The surface covered by this minibinder, on an ASCH domain-containing protein from Lactococcus, spans several helices, a short stretch of strand and the loops around them. It mixes acidic and basic side chains with aromatic ones and exposed backbone.

Target sequence: MKALEQAYWQKFKAATNIASPLFGSSWSFGNTAKMADDLGQLVLEGKKTGTTSALAFYELEGAALPRANKVYDMLLNGANDPIAILQTKKVKRFMFNDVTEEMARLEGEGDLSIAYWQAAHREVFKTAFARENLTYDEANLALIYEEFEVIYK

Starting binder: GLTMQPEPRRPTHVAELPHGDARVVIRYRRKLNIDTNTETYIIYARYYDGKNKARYAIDLEVEIDSDDIRAFLERLAAEVIAKAEATIAAE

Structure prediction before any mutation:
């Protein structure tokens, strides 16, 4: 993995005028290789520019929240191949029931509706919370929304 | 066997191993230093008994190649089970 990631990072640096870009991390979307491929393709097509994660897991891990305009992340497909360099442009803390039409649309899933977004994310977060022995409380579920740009692909 | 899954845009991944009515849950995060080409894993392992009570916990930070992480987590899960059950037996 790391050899391919380093080579891709060097290609990105050679192709850009960004002085000393800071590497963030590499990751893939979803909870299966197929989902990583499907959601990654939406990003490459420009249909997906948003993503949401649960605040609880940042807190459990003592992990820093994402910051806008700071690091460049590497997006991987389901086979862990690098496919894009992204940069987070906006970060918003929000409650599950307060998701907006724009946020749901920018995440690029299904029919782009709030209803689809809520059904999909409810399923994923309920499973993740149960696995971590956490109580799922949708009414008090705090989330982190990121809007990002494709910088290199 | 050890089930390893990514989560939708999380800072960590989760691996889970059932053991009778208990389970081991291991959360882990990969940190890549792209300049030095080195990988570090931050790992949180927990043993939950059949009543979902945490009976043993260990936190690690280790330099391990991503090609070796599955084998390492399998060995860690076995160690966590052994230590948790020894602790329970001493009660």
């Amino acid at each position: 993995m790391k050899a391919l990631e380093q080579a891709y990072w060097q290609k990105f640096k050679a192709a850009t005028n960004i002085a000393s870009p800071l590497f963030g991390s590499s990751w893939s979307f979803g909870n299966t290789a197929k989902m990583a491929d499907d959601l990654g393709q939406l990003v490459l097509e420009g249909k997906k520019t948003g993503t949401t994660s649960a605040l609880a897991f940042y807190e459990l891990e003592g992990a820093a929240l994402p910051r806008a305009n700071k690091v460049y992340d590497m997006l991987l497909n389901g086979a862990n191949d690098p496919i894009a360099i992204l940069q987070t442009k906006k970060v918003k803390r929000f409650m599950f029931n307060d998701v907006t039409e724009e946020m749901a649309r920018l995440e690029g899933e299904g029919d782009l509706s709030i209803a689809y977004w809520q059904a999909a994310h409810r399923e994923v977060f309920k499973t993740a919370f149960a696995r971590e022995n956490l109580t799922y409380d949708e009414a008090n579920l705090a989330l982190i929304y990121e809007e990002f740009e494709v910088i290199y692909k | 066997g050890l089930t390893m899954q990514p989560e939708p845009r999380r800072p960590t991944h989760v691996a889970e191993l059932p053991h009778g009515d208990a389970r081991v849950v291991i959360r882990y995060r990969r940190k890549l230093n792209i300049d030095t080409n080195t990988e570090t894993y931050i790992i949180y392992a927990r043993y939950y008994d059949g009543k979902n009570k945490a009976r043993y916990a260990i936190d690690l930070e280790v330099e391990i190649d991503s090609d070796d992480i599955r084998a390492f987590l399998e060995r860690l899960a076995a160690e966590v089970i052994a230590k948790a059950e020894a602790t329970i037996a001493a009660e």

All structures and outcomes here came from computer prediction, and none was measured in an experiment. Each round mutated the parent sequence, meaning the best binder so far, and was judged against it.

Round 1 tried I34L. Binder Ile34, in a loop, lay against target Glu5, Gln6, Trp9 and Phe23, its backbone hydrogen-bonded to Gln6. Predicted affinity was essentially unchanged, and the parent sequence stayed. Leucine kept all these contacts except Glu5, suggesting that the patch accepts either hydrophobic shape.

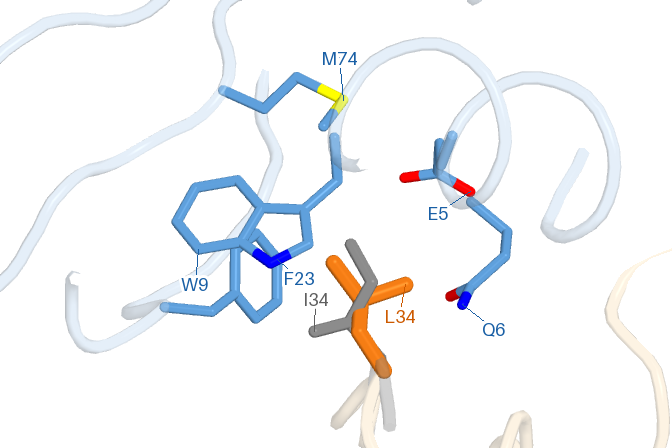
I34L, with the old side chain gray, the new one orange, and target residues including Gln6, Trp9 and Phe23 blue. Only one of the repeated predictions is pictured each time, with dashes for its possible hydrogen bonds; some don't hold up in repeat predictions, and the text doesn't count them.

Round 2 combined E7T+I34L+Y48L. Besides Ile34, this altered binder Glu7, salt-bridged to target Arg131, and Tyr48, resting on target Asn133. The variant underperformed in silico. Thr7 reached target Trp27, Ser28, Leu76 and Asn80, while Leu48 made no lasting contact. Since I34L alone was neutral, the cost probably involved the other mutations.

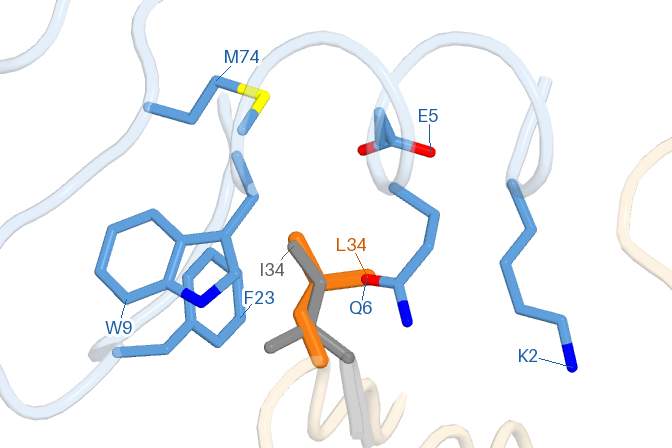
I34L beside target Glu5, Gln6, Trp9 and Phe23.

In round 3, P8Y+R27N+E39Y replaced binder Pro8, which touched target Val124; Arg27, paired with target Glu61 and Glu132; and Glu39, paired with target Lys2. Predicted affinity fell sharply. The binder could not be placed reliably, so lost charge pairing is only a plausible explanation.

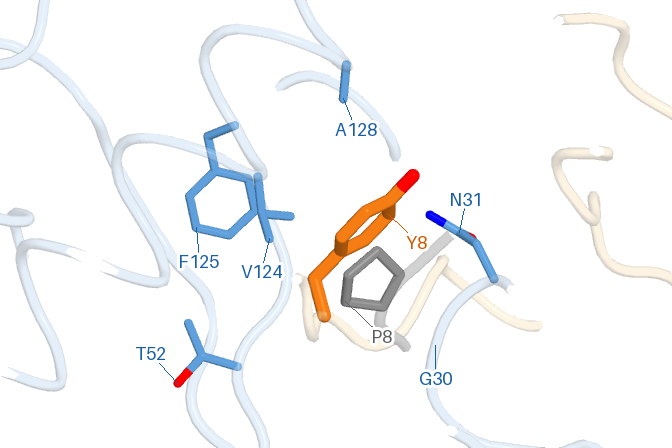
P8Y with target Val124, Phe125 and Ala128.

Round 4 tested R9L+R10G+R29Y. Binder Arg9 lay on target Trp27, Thr51 and Ser53 and paired with Glu146. Binder Arg10 paired with target Glu61, which Arg29 only grazed. The set was computed to be strongly unfavorable. No dependable binding mode emerged, perhaps because so much positive charge was removed near acidic residues.

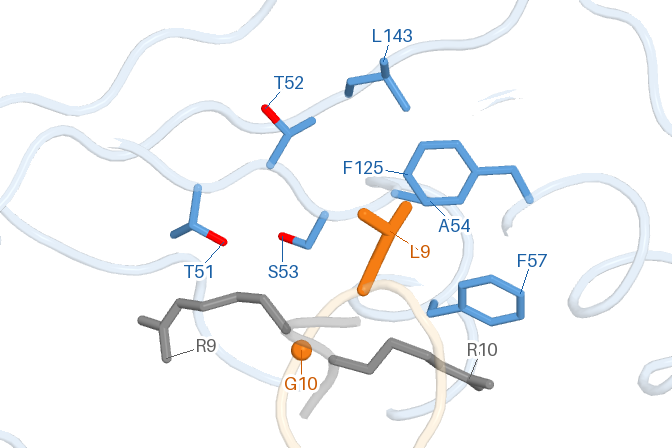
R9L+R10G laid onto the earlier pose, near target Thr51, Ser53 and Phe57.

Round 5 introduced D59R in the binder's fifth strand, where Asp59 had no stable contact. Predicted affinity rose, and D59R entered the parent sequence. Arg59 hydrogen-bonded to the backbone of target Leu60, binder Tyr44 shifted onto that leucine, and binder Arg46 paired with target Glu132. A long hydrogen-bond donor likely reached a carbonyl that aspartate could not use.

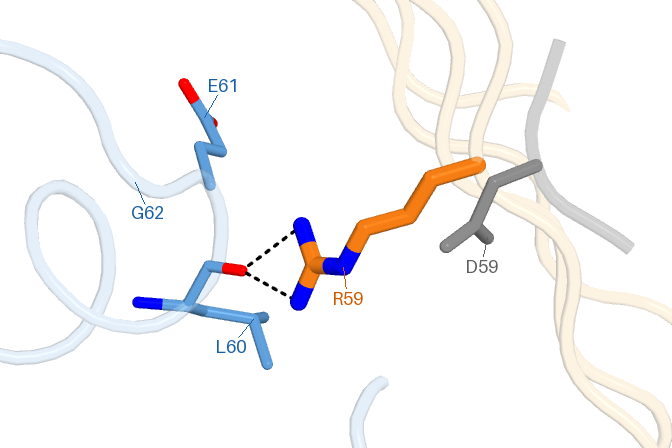
D59R with target Leu60, Glu61 and Gly62.

Round 6 made I34S, changing the binder isoleucine that sat against target Glu5, Gln6, Trp9 and Phe23. It was computed to be unfavorable. Of these partners, serine retained only Phe23. Given that leucine was tolerated, this aromatic patch appears to need hydrophobic bulk.

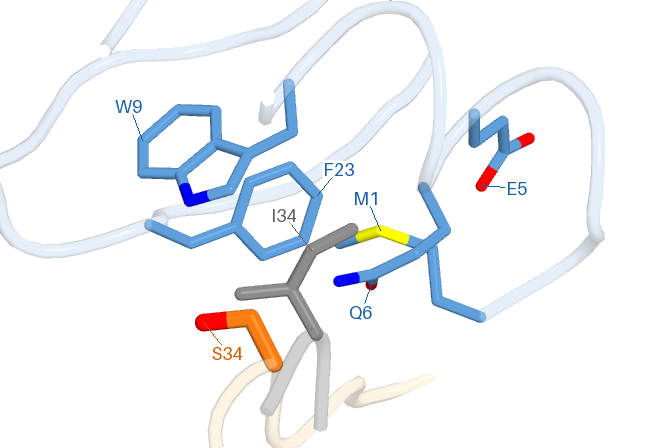
I34S with target Gln6, Trp9 and Phe23.

In round 7, E39W replaced the fourth-strand glutamate paired with target Lys2. Predicted affinity fell. Tryptophan lay against target Lys2 and Glu5 but could form no salt bridge, and binder Leu32 and Ile34 both lost touch with Glu5. The ring probably sacrificed a useful charge while crowding its neighbors.

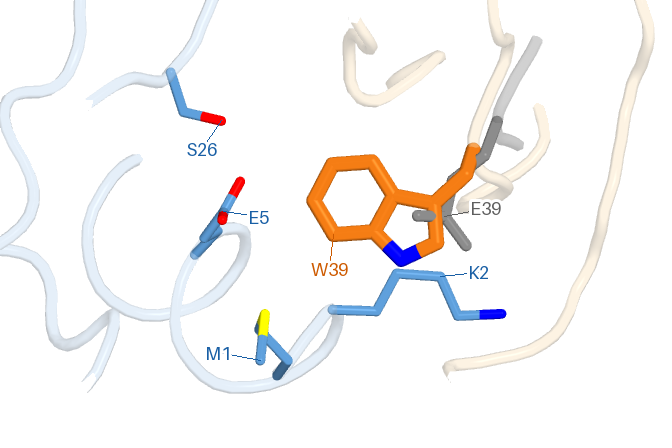
E39W beside target Lys2 and Glu5.

Round 8 brought R30K+I34L+Y44E. Binder Arg30 paired with target Glu5 and hydrogen-bonded to Ser26, Ile34 occupied the aromatic patch, and Tyr44 leaned on target Leu60. The variant underperformed badly in silico, and its placement was uncertain. Lysine may not reproduce arginine's hydrogen bonds, and glutamate is a poor partner for leucine, but neither effect was isolated.

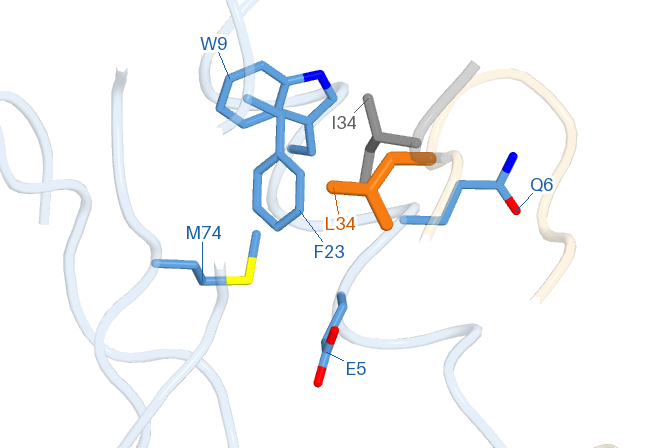
I34L among target Gln6, Trp9, Phe23 and Met74.

Round 9 examined P6S+R9T+E39D. Binder Pro6 touched target Asn31, Arg9 met target Phe29, Thr51 and Glu146, and Glu39 paired with target Lys2. Predicted affinity held about level, so the parent sequence was retained. Ser6 still touched Asn31, and Thr9 settled on target Ser53. Asp39 kept the salt bridge, suggesting that charge mattered more than length there.

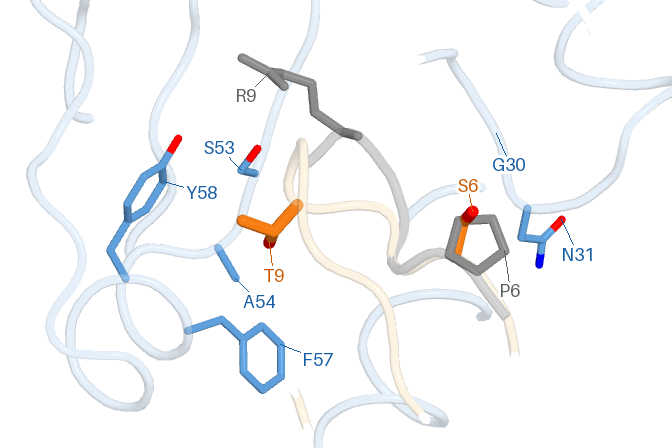
P6S+R9T near target Asn31 and Ser53, with the old binder laid onto the new pose.

In round 10, R10E+V25F+R29M changed binder Arg10, then against target Tyr58; Val25, against target Arg131; and Arg29, by then paired with target Glu61. The combination was computed to be highly unfavorable. Phe25 touched target Arg131 and Glu132, but Glu10 and Met29 scarcely reached the target. Making the binder more negative near Glu61 may have been costly, as may the larger ring.

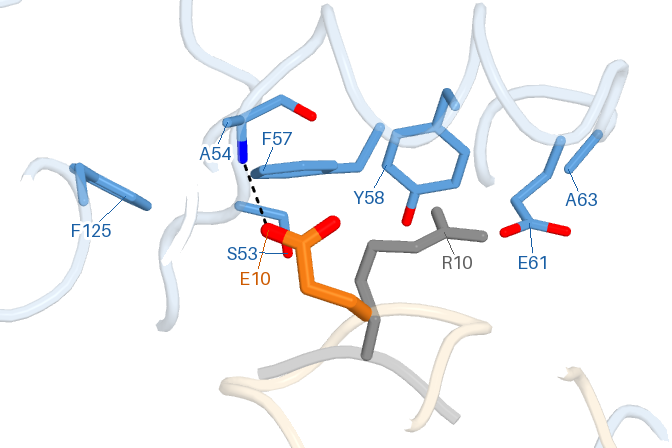
R10E with target Ser53, Tyr58 and Glu61.

Round 11 tried R23Y in the third strand, where binder Arg23 hydrogen-bonded to the backbone of target Arg131. It underperformed in silico. Tyrosine only brushed target Arg131 and Asn133, and binder Asn52 and Arg59 lost hydrogen bonds to target Asn133 and Leu60, respectively. A rigid ring presumably could not position its donor as flexible arginine had.

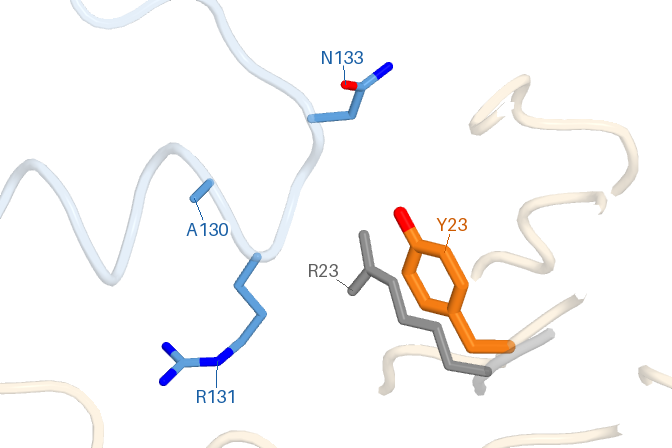
R23Y with target Ala130, Arg131 and Asn133.

Round 12 replaced the same backbone-bonding arginine through R23L. Predicted affinity fell steeply. Leucine hardly met target Arg131, and the same Asn52 and Arg59 bonds disappeared. Its side chain cannot donate a hydrogen bond, supporting the idea that this position needs a long, flexible donor.

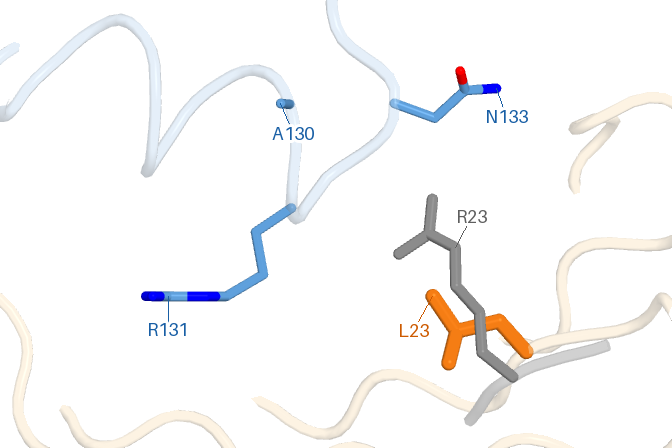
R23L beside target Ala130, Arg131 and Asn133.

In round 13, P6A altered the first-strand proline resting on target Asn31. The mutation was computed to be roughly neutral and was not kept. Alanine made no persistent contact, so the proline's packing probably contributed little. Binder Asn52 again lost its hydrogen bond to target Asn133, making that loss alone an unlikely explanation for the Arg23 results.

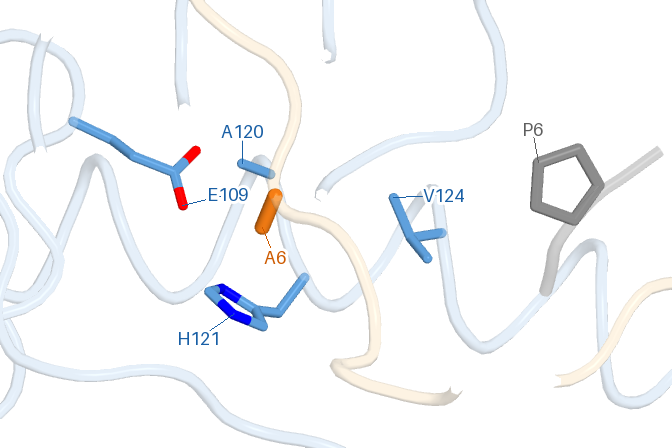
P6A with target His121 and Val124, the old binder laid onto the new pose.

Round 14 combined R23P+L32F+Y48V. Binder Arg23 bonded to the target Arg131 backbone, Leu32 touched target Glu5 and Phe23, and Tyr48 engaged target Glu132 and Asn133. Predicted affinity fell. Phe32 added contact with target Lys2, but Pro23 and Val48 largely withdrew from the interface. The missing backbone bonds may explain this, and proline also tends to disrupt strands.

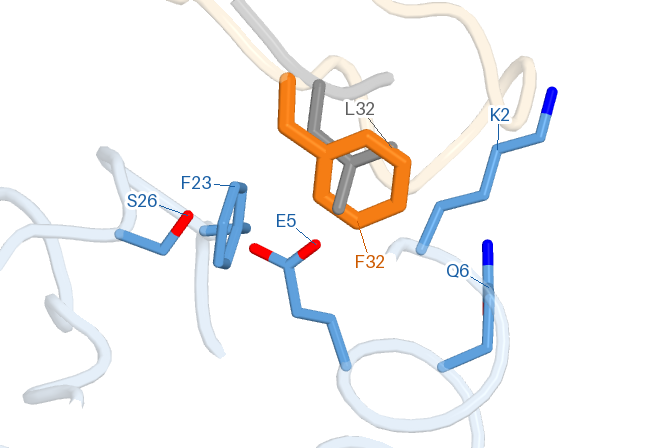
L32F with target Lys2, Glu5 and Phe23.

Round 15 tested R9N at the loop arginine that touched target Phe29 and Thr51 and paired with Glu146. The variant outperformed the parent sequence in silico and replaced it. Asn9 nestled against target Ser53, Ala54 and Tyr58, hydrogen-bonding to the Ala54 backbone. Binder Pro8 gained target Phe125 and Ala128, while Arg10 took over Arg9's former partners. A compact polar residue apparently let the loop seat better.

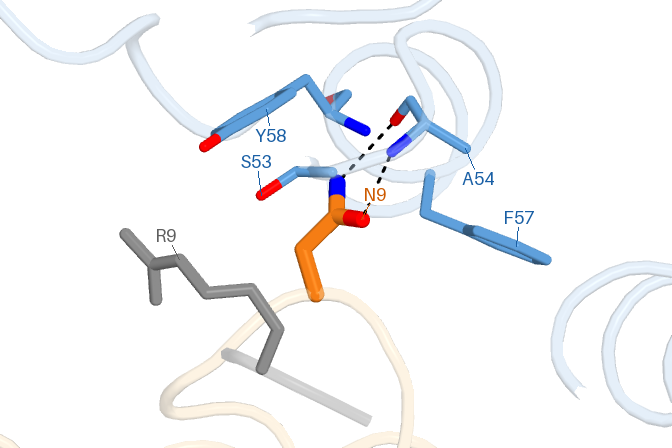
R9N near target Ser53, Ala54 and Tyr58, with the old binder laid onto the new pose.

Round 16 made R10G+N37G+Y48F. Binder Arg10 lay on target Trp27, Phe29 and Thr51 and paired with Glu146; Asn37 touched target Lys2 and Gln6; and Tyr48 hydrogen-bonded to target Glu132. The set was computed to be favorable and was carried forward. Gly10 made almost no contact, the Gly37 backbone bonded to target Lys2, and Phe48 rested on target Asn133. Binder Pro8 exchanged its helix contacts for a backbone bond to target Gly30. Glycine's flexibility may have allowed these bonds, though no single mutation can be credited.

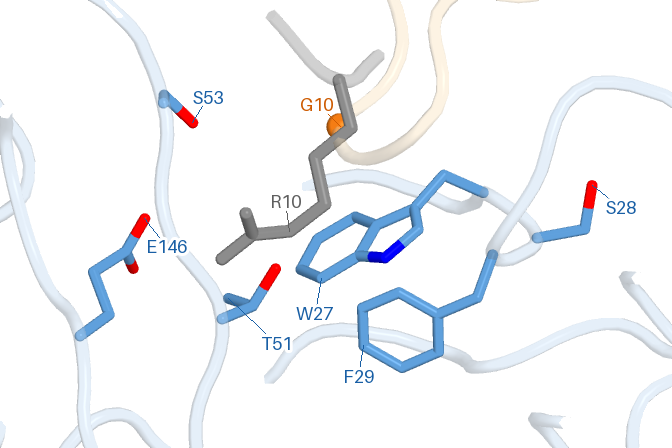
R10G with target Trp27, Phe29 and Glu146.

In round 17, T12S+R23K+F48P changed binder Thr12, hydrogen-bonded to target Glu61; Arg23, bonded to the backbone of target Ala130 and Arg131; and Phe48, on target Asn133. Predicted affinity barely moved, and the parent sequence stood. Ser12 kept the Glu61 bond, Pro48 still touched Asn133, and Lys23 bonded to Asn133 and the Arg131 backbone. Lysine seemed able to serve as the flexible donor.

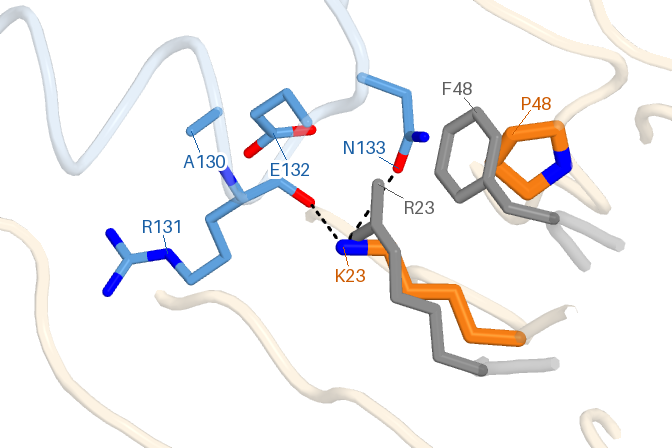
R23K+F48P with target Arg131, Glu132 and Asn133.

Round 18 tried E16W+R27Y+R46F. Binder Glu16 touched target Arg131, Arg27 bridged target Glu61 and Glu132, and Arg46 also paired with Glu132. The variant underperformed by a wide margin in silico. Trp16 stayed on Arg131, and Tyr27 met target Leu60 and Glu132, but Phe46 had no lasting partner. Aromatic packing probably could not replace the salt bridges.

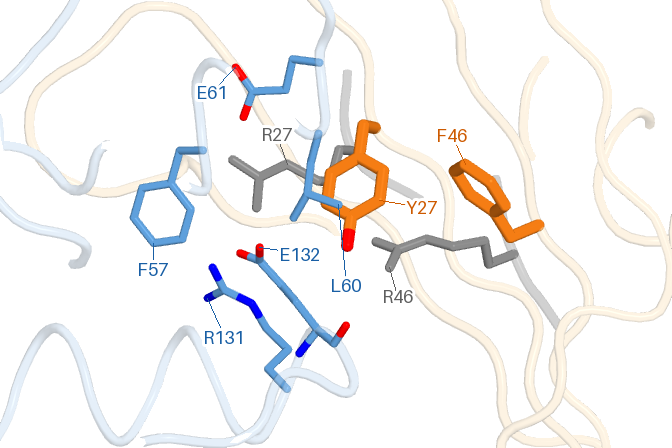
R27Y+R46F with target Leu60, Glu61 and Glu132.

The best design came from round 16 and carried R9N+R10G+N37G+Y48F+D59R. It far outperformed the starting binder in silico, with a confidently predicted interface.

Best binder: GLTMQPEPNGPTHVAELPHGDARVVIRYRRKLNIDTGTETYIIYARYFDGKNKARYAIRLEVEIDSDDIRAFLERLAAEVIAKAEATIAAE

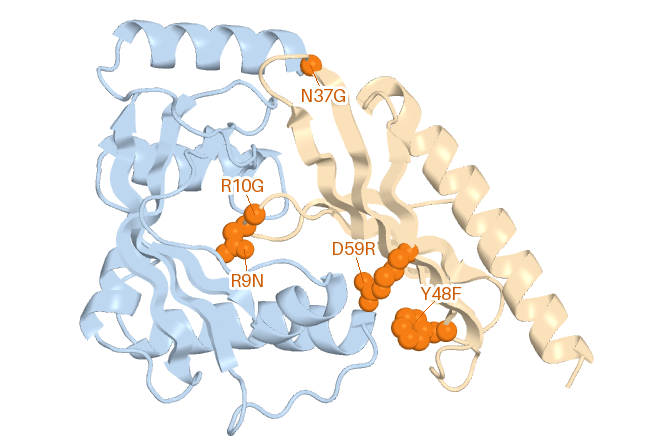
The whole final complex, with the target pale blue, the binder pale orange and side chains that differ from the start as orange spheres.

Against this target, the predictions favor a positively charged strand face: binder Arg27, Arg29 and Arg46 opposite target Glu61 and Glu132, with Arg59 reaching the backbone of target Leu60. Binder position 23 is best served by a long, flexible donor, arginine or perhaps lysine, for the target Arg131 backbone. They also favor isoleucine or leucine at binder position 34, against target Trp9 and Phe23, and an acid at 39 facing target Lys2. Along target Thr51 to Ser53, the preferred binder loop has asparagine at 9, while glycines at 10 and 37 and phenylalanine at 48 are supported only as a group. Position 6 appears permissive.

The predictions argue against a small polar residue at binder position 34, a bulky ring at 39, and tyrosine or leucine at 23. They also disfavor removing the arginines at 27, 29 and 46, although that evidence came entirely from combined mutations.